User: The target is a BHLH domain-containing protein from Coniophora puteana: MNQYPNNPWPNDGPSQGYSYADEREKKKQTQAQYRDEERQLIRRLQVLTGSPDKRATVLQKSADQMEDLVCKVKQLTQENQVLKAQLERLSAEHQQLQIMVQQQQPQAQHGGWDQTYHRH

The starting minibinder is: ETFAQRVLRIFLEQMNEIKDKFKYYQKSFAELFKKLGDKNLEGAEKNKKRELKALISRVDKIIKQIEKDIAAA

Modelled complex:
């Protein structure tokens, strides 16, 4: 009746070296790591959403804000594309106007002194 | 600063950059208009000066709309 359950001697086969205590401790460490990682992620989401709410509420707010941001970014991108197209057309018109004005004034330095300046 | 606030801030910086480019053209068009104003213009050139004045006014409206959009954000 004198059995020591944690004594693996003599074991024939691969169960030697296996320990329930080691496996359970590894699971505890793994679960603690997962909980710590999740807690850090929730804190990052609390900061990003500006909300100190509980986990479930933070996750819902994060999803809602992400959808809202995606829609807003698409809208703002479209508006920026329209404005940039207007700038391109404006740039082309500006270049044409500069050429027109220069063609009207390229001889201004030579025509700037009229013979009337030399009259008495 | 939340993530939503950061995204908005980056977009507002882009809108301000675009606004500054429109302001540059507005100023340059106004200078070109002034140079044309010293000449006796006929026909197509008179039409071009009138179109330039309308263009300057349109650019001003675009700038004011951008400023309104920035303030509303």

How does it sit?

Model: Its two helices lie along a helical stretch of the target. The first supplies most of the interface, from binder Phe3 on target Leu48 and Leu69, through binder Phe22 and Tyr25 on target Leu87 and Leu90, to binder Leu36 on target Met100 and Val101. These structures, and every gain or loss in binding, are computed predictions that no measurement has confirmed.

User: Each round changes the best binder so far, the parent. What does arginine 9 to lysine do?

Model: Arg9, in the first helix, has no lasting contact with the target. The change is computed to be neutral, so the parent stays. Lysine keeps the charge and likewise finds no partner.

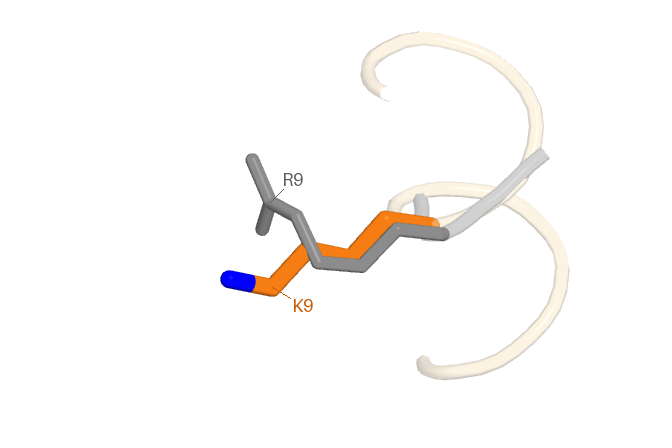
Binder arginine 9 to lysine, with the old side chain gray, the new one orange, and no target residue, otherwise blue, near enough to draw. Throughout, dashed lines are the polar contacts of just the one model drawn; the text counts only contacts that most of the models share.

User: And lysine 39 to glutamine?

Model: Lys39, in the loop, rests against target Gln104 and hydrogen-bonds to its backbone. The prediction is neutral, and the change is dropped. Glutamine still touches Gln104 but loses the bond, which suggests that bond adds little.

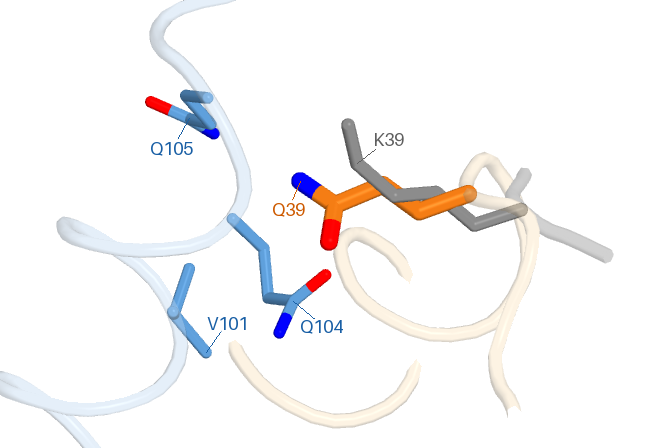
Binder lysine 39 to glutamine, with target Val101, Gln104 and Gln105.

User: What about its neighbor, aspartate 38 to asparagine?

Model: Asp38 is a loop residue without a steady target partner. Removing its charge is computed to be neutral, leaving the parent in place. Asparagine makes no contact either, while binder Phe3 and Ile18 lose their packing against target Leu48 and Asn80, respectively.

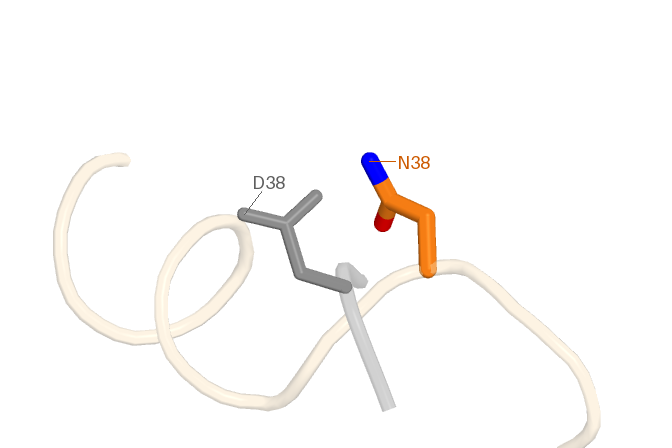
Binder aspartate 38 to asparagine, with the old binder laid onto the new pose and no target residue nearby.

User: What happens with methionine 15 to proline?

Model: Met15 reaches from the first helix to target Leu83. This change is computed to be unfavorable, so methionine stays. Proline meets target Asn80 instead, binder Phe3 loses its backbone hydrogen bond to target Leu48, and binder Phe11 leaves target Leu76. Proline lacks the backbone hydrogen that a helix uses for bonding, so it probably distorts the main binding helix.

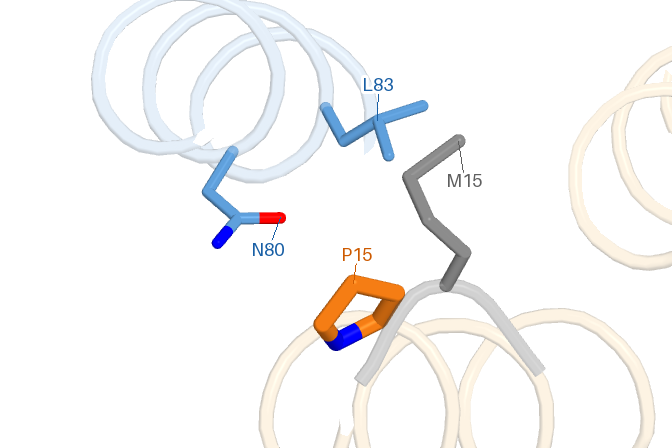
Binder methionine 15 to proline, with target Asn80 and Leu83.

User: And isoleucine 66 to phenylalanine?

Model: Ile66, in the second helix, also touches target Leu83. The change is computed to be favorable, and this design becomes the parent. The pose shifts, placing Phe66 against target Lys72 and Leu76. Binder Leu8 gains target Leu69, and binder Met15 gains target Glu79 and Asn80, though some contacts go, including binder Leu55 on target Leu90. The longer nonpolar side chain may help seat the helices better.

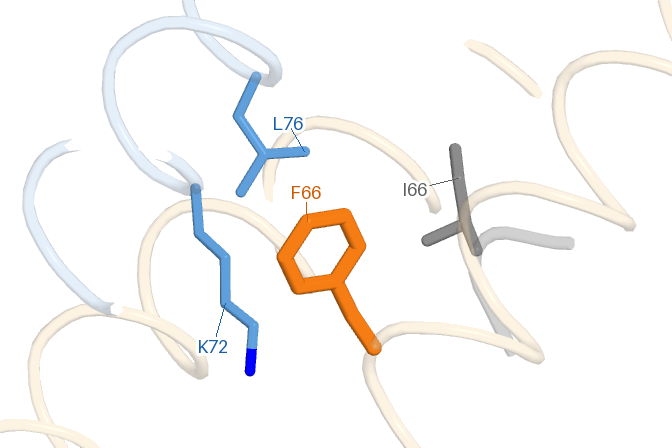
Binder isoleucine 66 to phenylalanine, with target Lys72 and Leu76 and the old binder laid onto the new pose.

User: On that parent, what does threonine 2 to asparagine do?

Model: Thr2, just ahead of the first helix, lies against target Leu48 and Thr49. The round comes out neutral in the prediction, so threonine remains. Asparagine only grazes Leu48, hinting that close packing at this tip is dispensable.

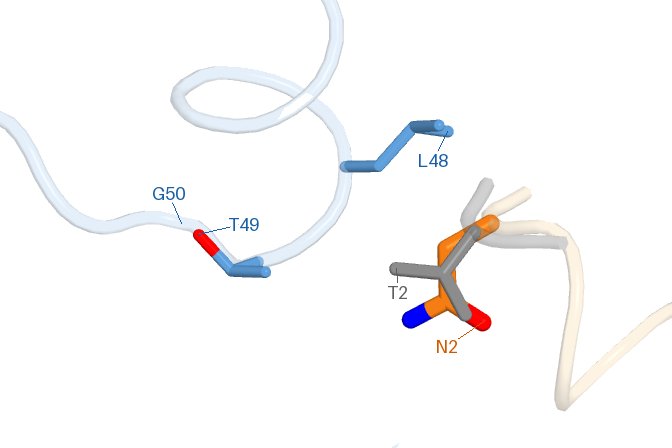
Binder threonine 2 to asparagine, with target Leu48, Thr49 and Gly50.

User: And alanine 72 to lysine?

Model: Binder Ala72, near the end of the second helix, has no stable target contact. The change is computed to be neutral and is set aside. The lysine engages nothing either, which probably explains why.

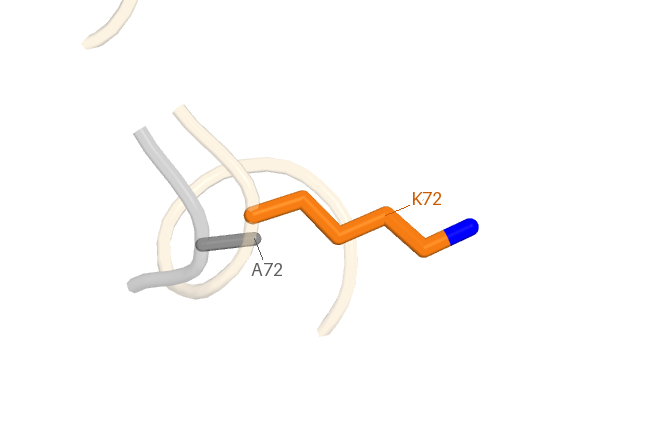
Binder alanine 72 to lysine, with no target residue close enough to draw.

User: How does arginine 58 to leucine fare?

Model: Arg58, in the second helix, forms a salt bridge with target Glu79. The computed effect is neutral, and arginine stays. Leucine gives up the bridge and only brushes target Leu83. Binder Phe11 gains target Thr77, while binder Val7 and Leu8 leave target Leu69. The bridge may contribute little overall.

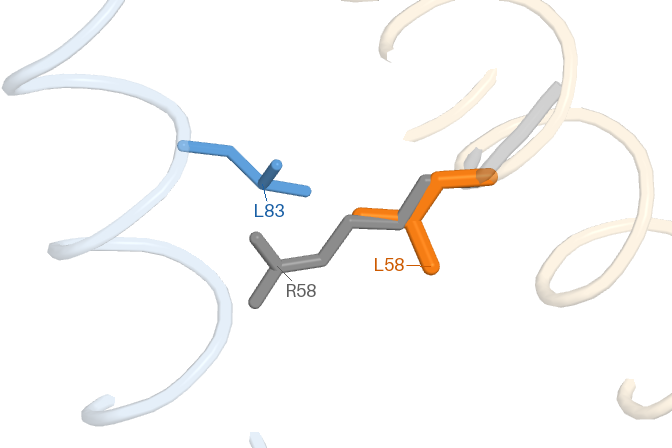
Binder arginine 58 to leucine, with target Leu83 and the old binder laid onto the new pose.

User: What about aspartate 69 to lysine?

Model: Binder Asp69, late in the second helix, packs against target Lys72 and forms a salt bridge with it. Reversing the charge is computed to be neutral, so the parent stands. The new lysine keeps the packing without the bridge. Water may screen these charges enough to make the pairing optional.

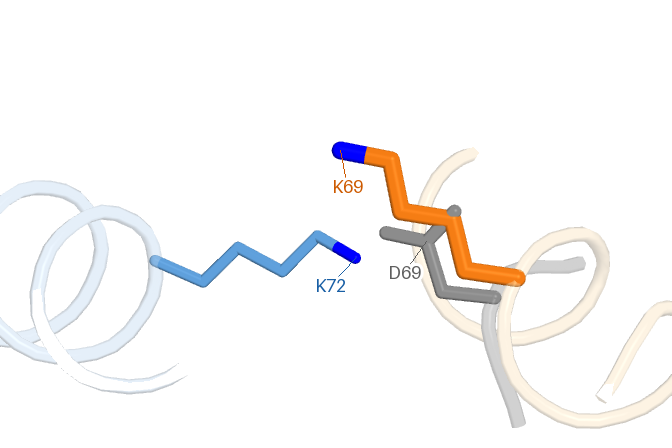
Binder aspartate 69 to lysine, with target Lys72.

User: And leucine 55 to threonine?

Model: Leu55, midway along the second helix, leans on target Gln86. This is predicted to be neutral and is not kept. The shorter threonine only skims target Leu83 and Gln86, and binder Met15 loses target Glu79 and Asn80. Those contacts seem secondary.

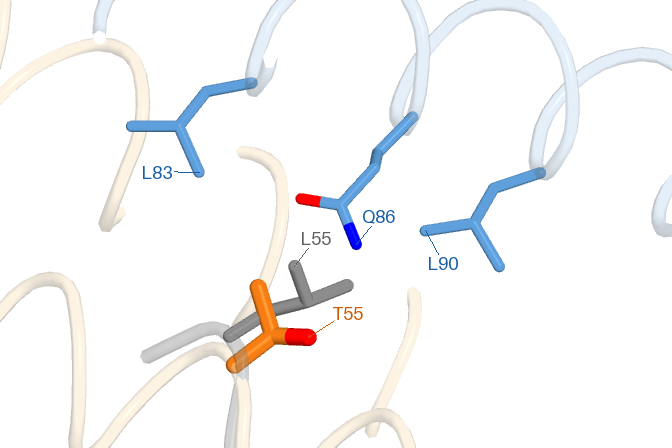
Binder leucine 55 to threonine, with target Leu83, Gln86 and Leu90.

User: What does alanine 4 to lysine do?

Model: Ala4, early in the first helix, touches target Leu69. The change is computed to be neutral, so alanine remains. Lysine makes glancing contact with target Asp68 and Leu69 but forms no salt bridge, so its charge probably buys little.

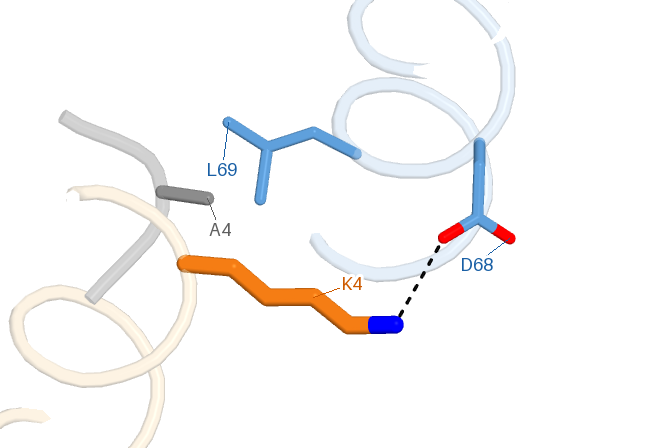
Binder alanine 4 to lysine, with target Asp68 and Leu69.

User: And arginine 58 to glutamine?

Model: The parent's Arg58 still pairs with target Glu79. This round is also computed to be neutral, and the parent is unchanged. Glutamine just brushes target Leu83, as leucine does. Both a polar and a nonpolar replacement lose the bridge without a clear cost, strengthening the inference that it is optional.

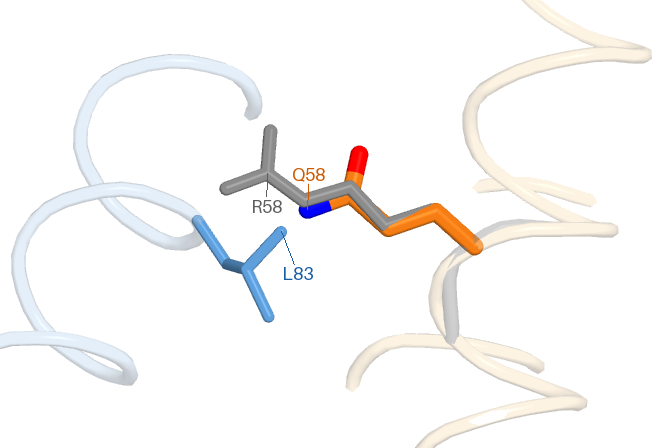
Binder arginine 58 to glutamine, with target Leu83 and the old binder laid onto the new pose.

User: What about leucine 32 to phenylalanine?

Model: Leu32, in the first helix, sits among target His94, Leu97, Gln98 and Val101. The prediction is neutral, so leucine stays. The ring touches the same residues, suggesting that leucine already covers this patch adequately.

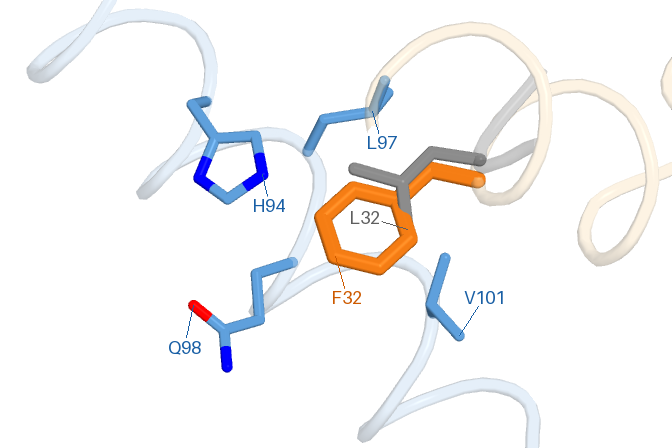
Binder leucine 32 to phenylalanine, with target His94, Leu97, Gln98 and Val101.

User: And isoleucine 18 to threonine?

Model: Ile18, in the first helix, contacts target Leu83 and Leu87. The change is computed to be neutral and is left behind. Threonine keeps Leu83 but loses Leu87, which neighboring binder residues may cover well enough.

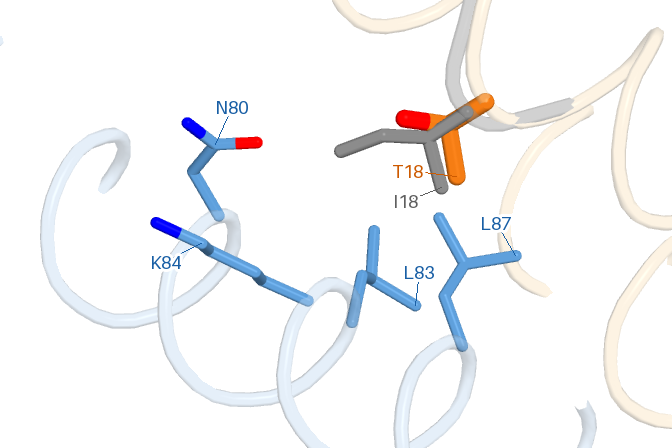
Binder isoleucine 18 to threonine, with target Asn80, Leu83, Lys84 and Leu87.

User: What happens with phenylalanine 66 to leucine?

Model: Phe66 lies against target Lys72 and Leu76. Leucine is computed to be favorable, making this the new parent. It keeps Leu76 and lets go of Lys72, while binder Met15 loses target Glu79. The contacts alone don't explain the gain. Perhaps leucine and phenylalanine both reach Leu76 more readily than isoleucine, which branches next to the backbone, and leucine suits the helix best.

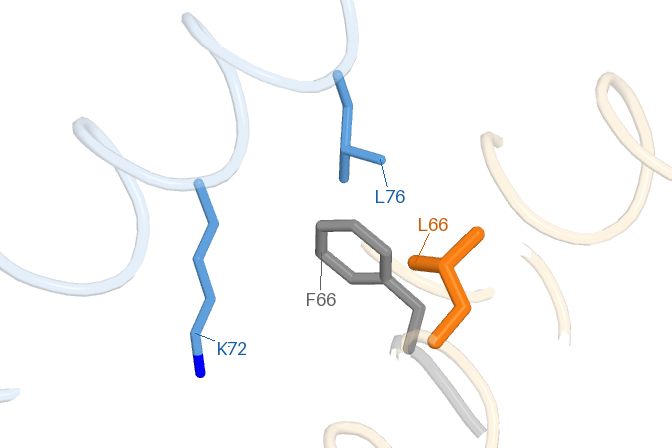
Binder phenylalanine 66 to leucine, with target Lys72 and Leu76.

User: And glutamate 51 to asparagine?

Model: Glu51, in the second helix, forms a salt bridge with target Arg89 and sits near the like charge of target Glu93. The change is computed to be unfavorable, so glutamate stays. Asparagine holds no target contact, and binder Met15 loses target Asn80 and Leu83, despite gains such as binder Leu52 on target Leu97. The bridge probably helps position the binder, though asparagine's poorer fit to helices may also matter.

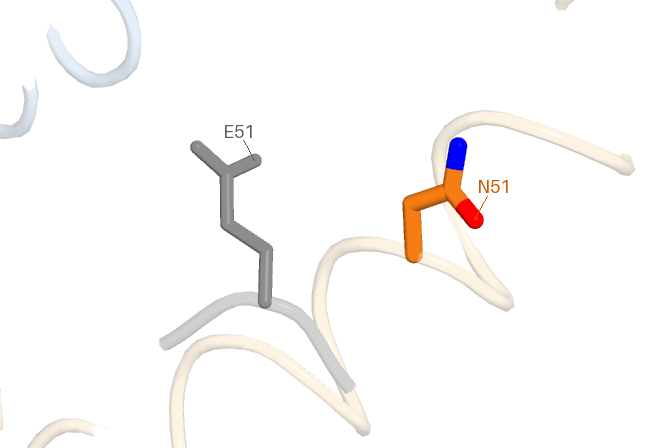
Binder glutamate 51 to asparagine, with the old binder laid onto the new pose and no target residue near enough to draw.

User: Which design is best overall?

Model: It is the one whose only difference from the start is isoleucine 66 to leucine, reached by way of phenylalanine. It is predicted to be far better than the starting design, with a confidently modelled interface: ETFAQRVLRIFLEQMNEIKDKFKYYQKSFAELFKKLGDKNLEGAEKNKKRELKALISRVDKIIKQLEKDIAAA

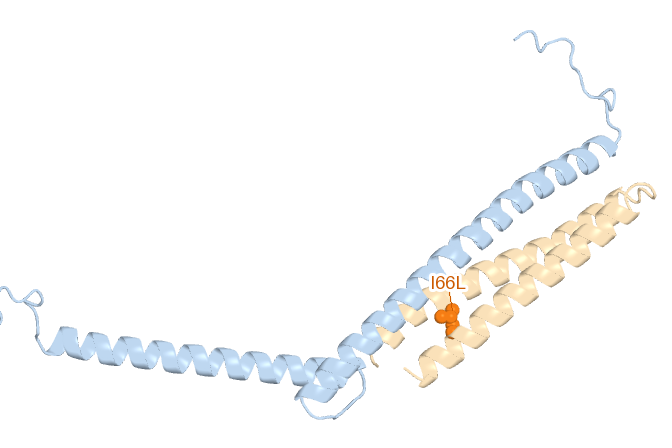
The whole final complex, with the target pale blue, the binder pale orange and binder Leu66 as orange spheres.

User: So what does this target want from a binder?

Model: The predictions favor a long nonpolar face matching the target's leucine-rich helical surface. Binder Phe3, Phe11, Met15, Phe22, Tyr25, Phe29, Leu32 and Leu36 carry much of it, while binder Gln14 and Ser28 hydrogen-bond to target Asn80 and His94. Most of these are never varied, so their roles rest on modelled contacts.

On the binder's second helix, the predictions favor leucine at position 66, against target Leu76, ahead of phenylalanine and then isoleucine. They also favor glutamate at position 51, facing target Arg89, whereas the salt bridges from binder Arg58 and Asp69 appear optional. Extra bulk at binder position 32 and charge changes away from the interface bring no predicted gain. What they disfavor is proline within the main binding helix and trading binder Glu51 for a short, uncharged side chain like asparagine.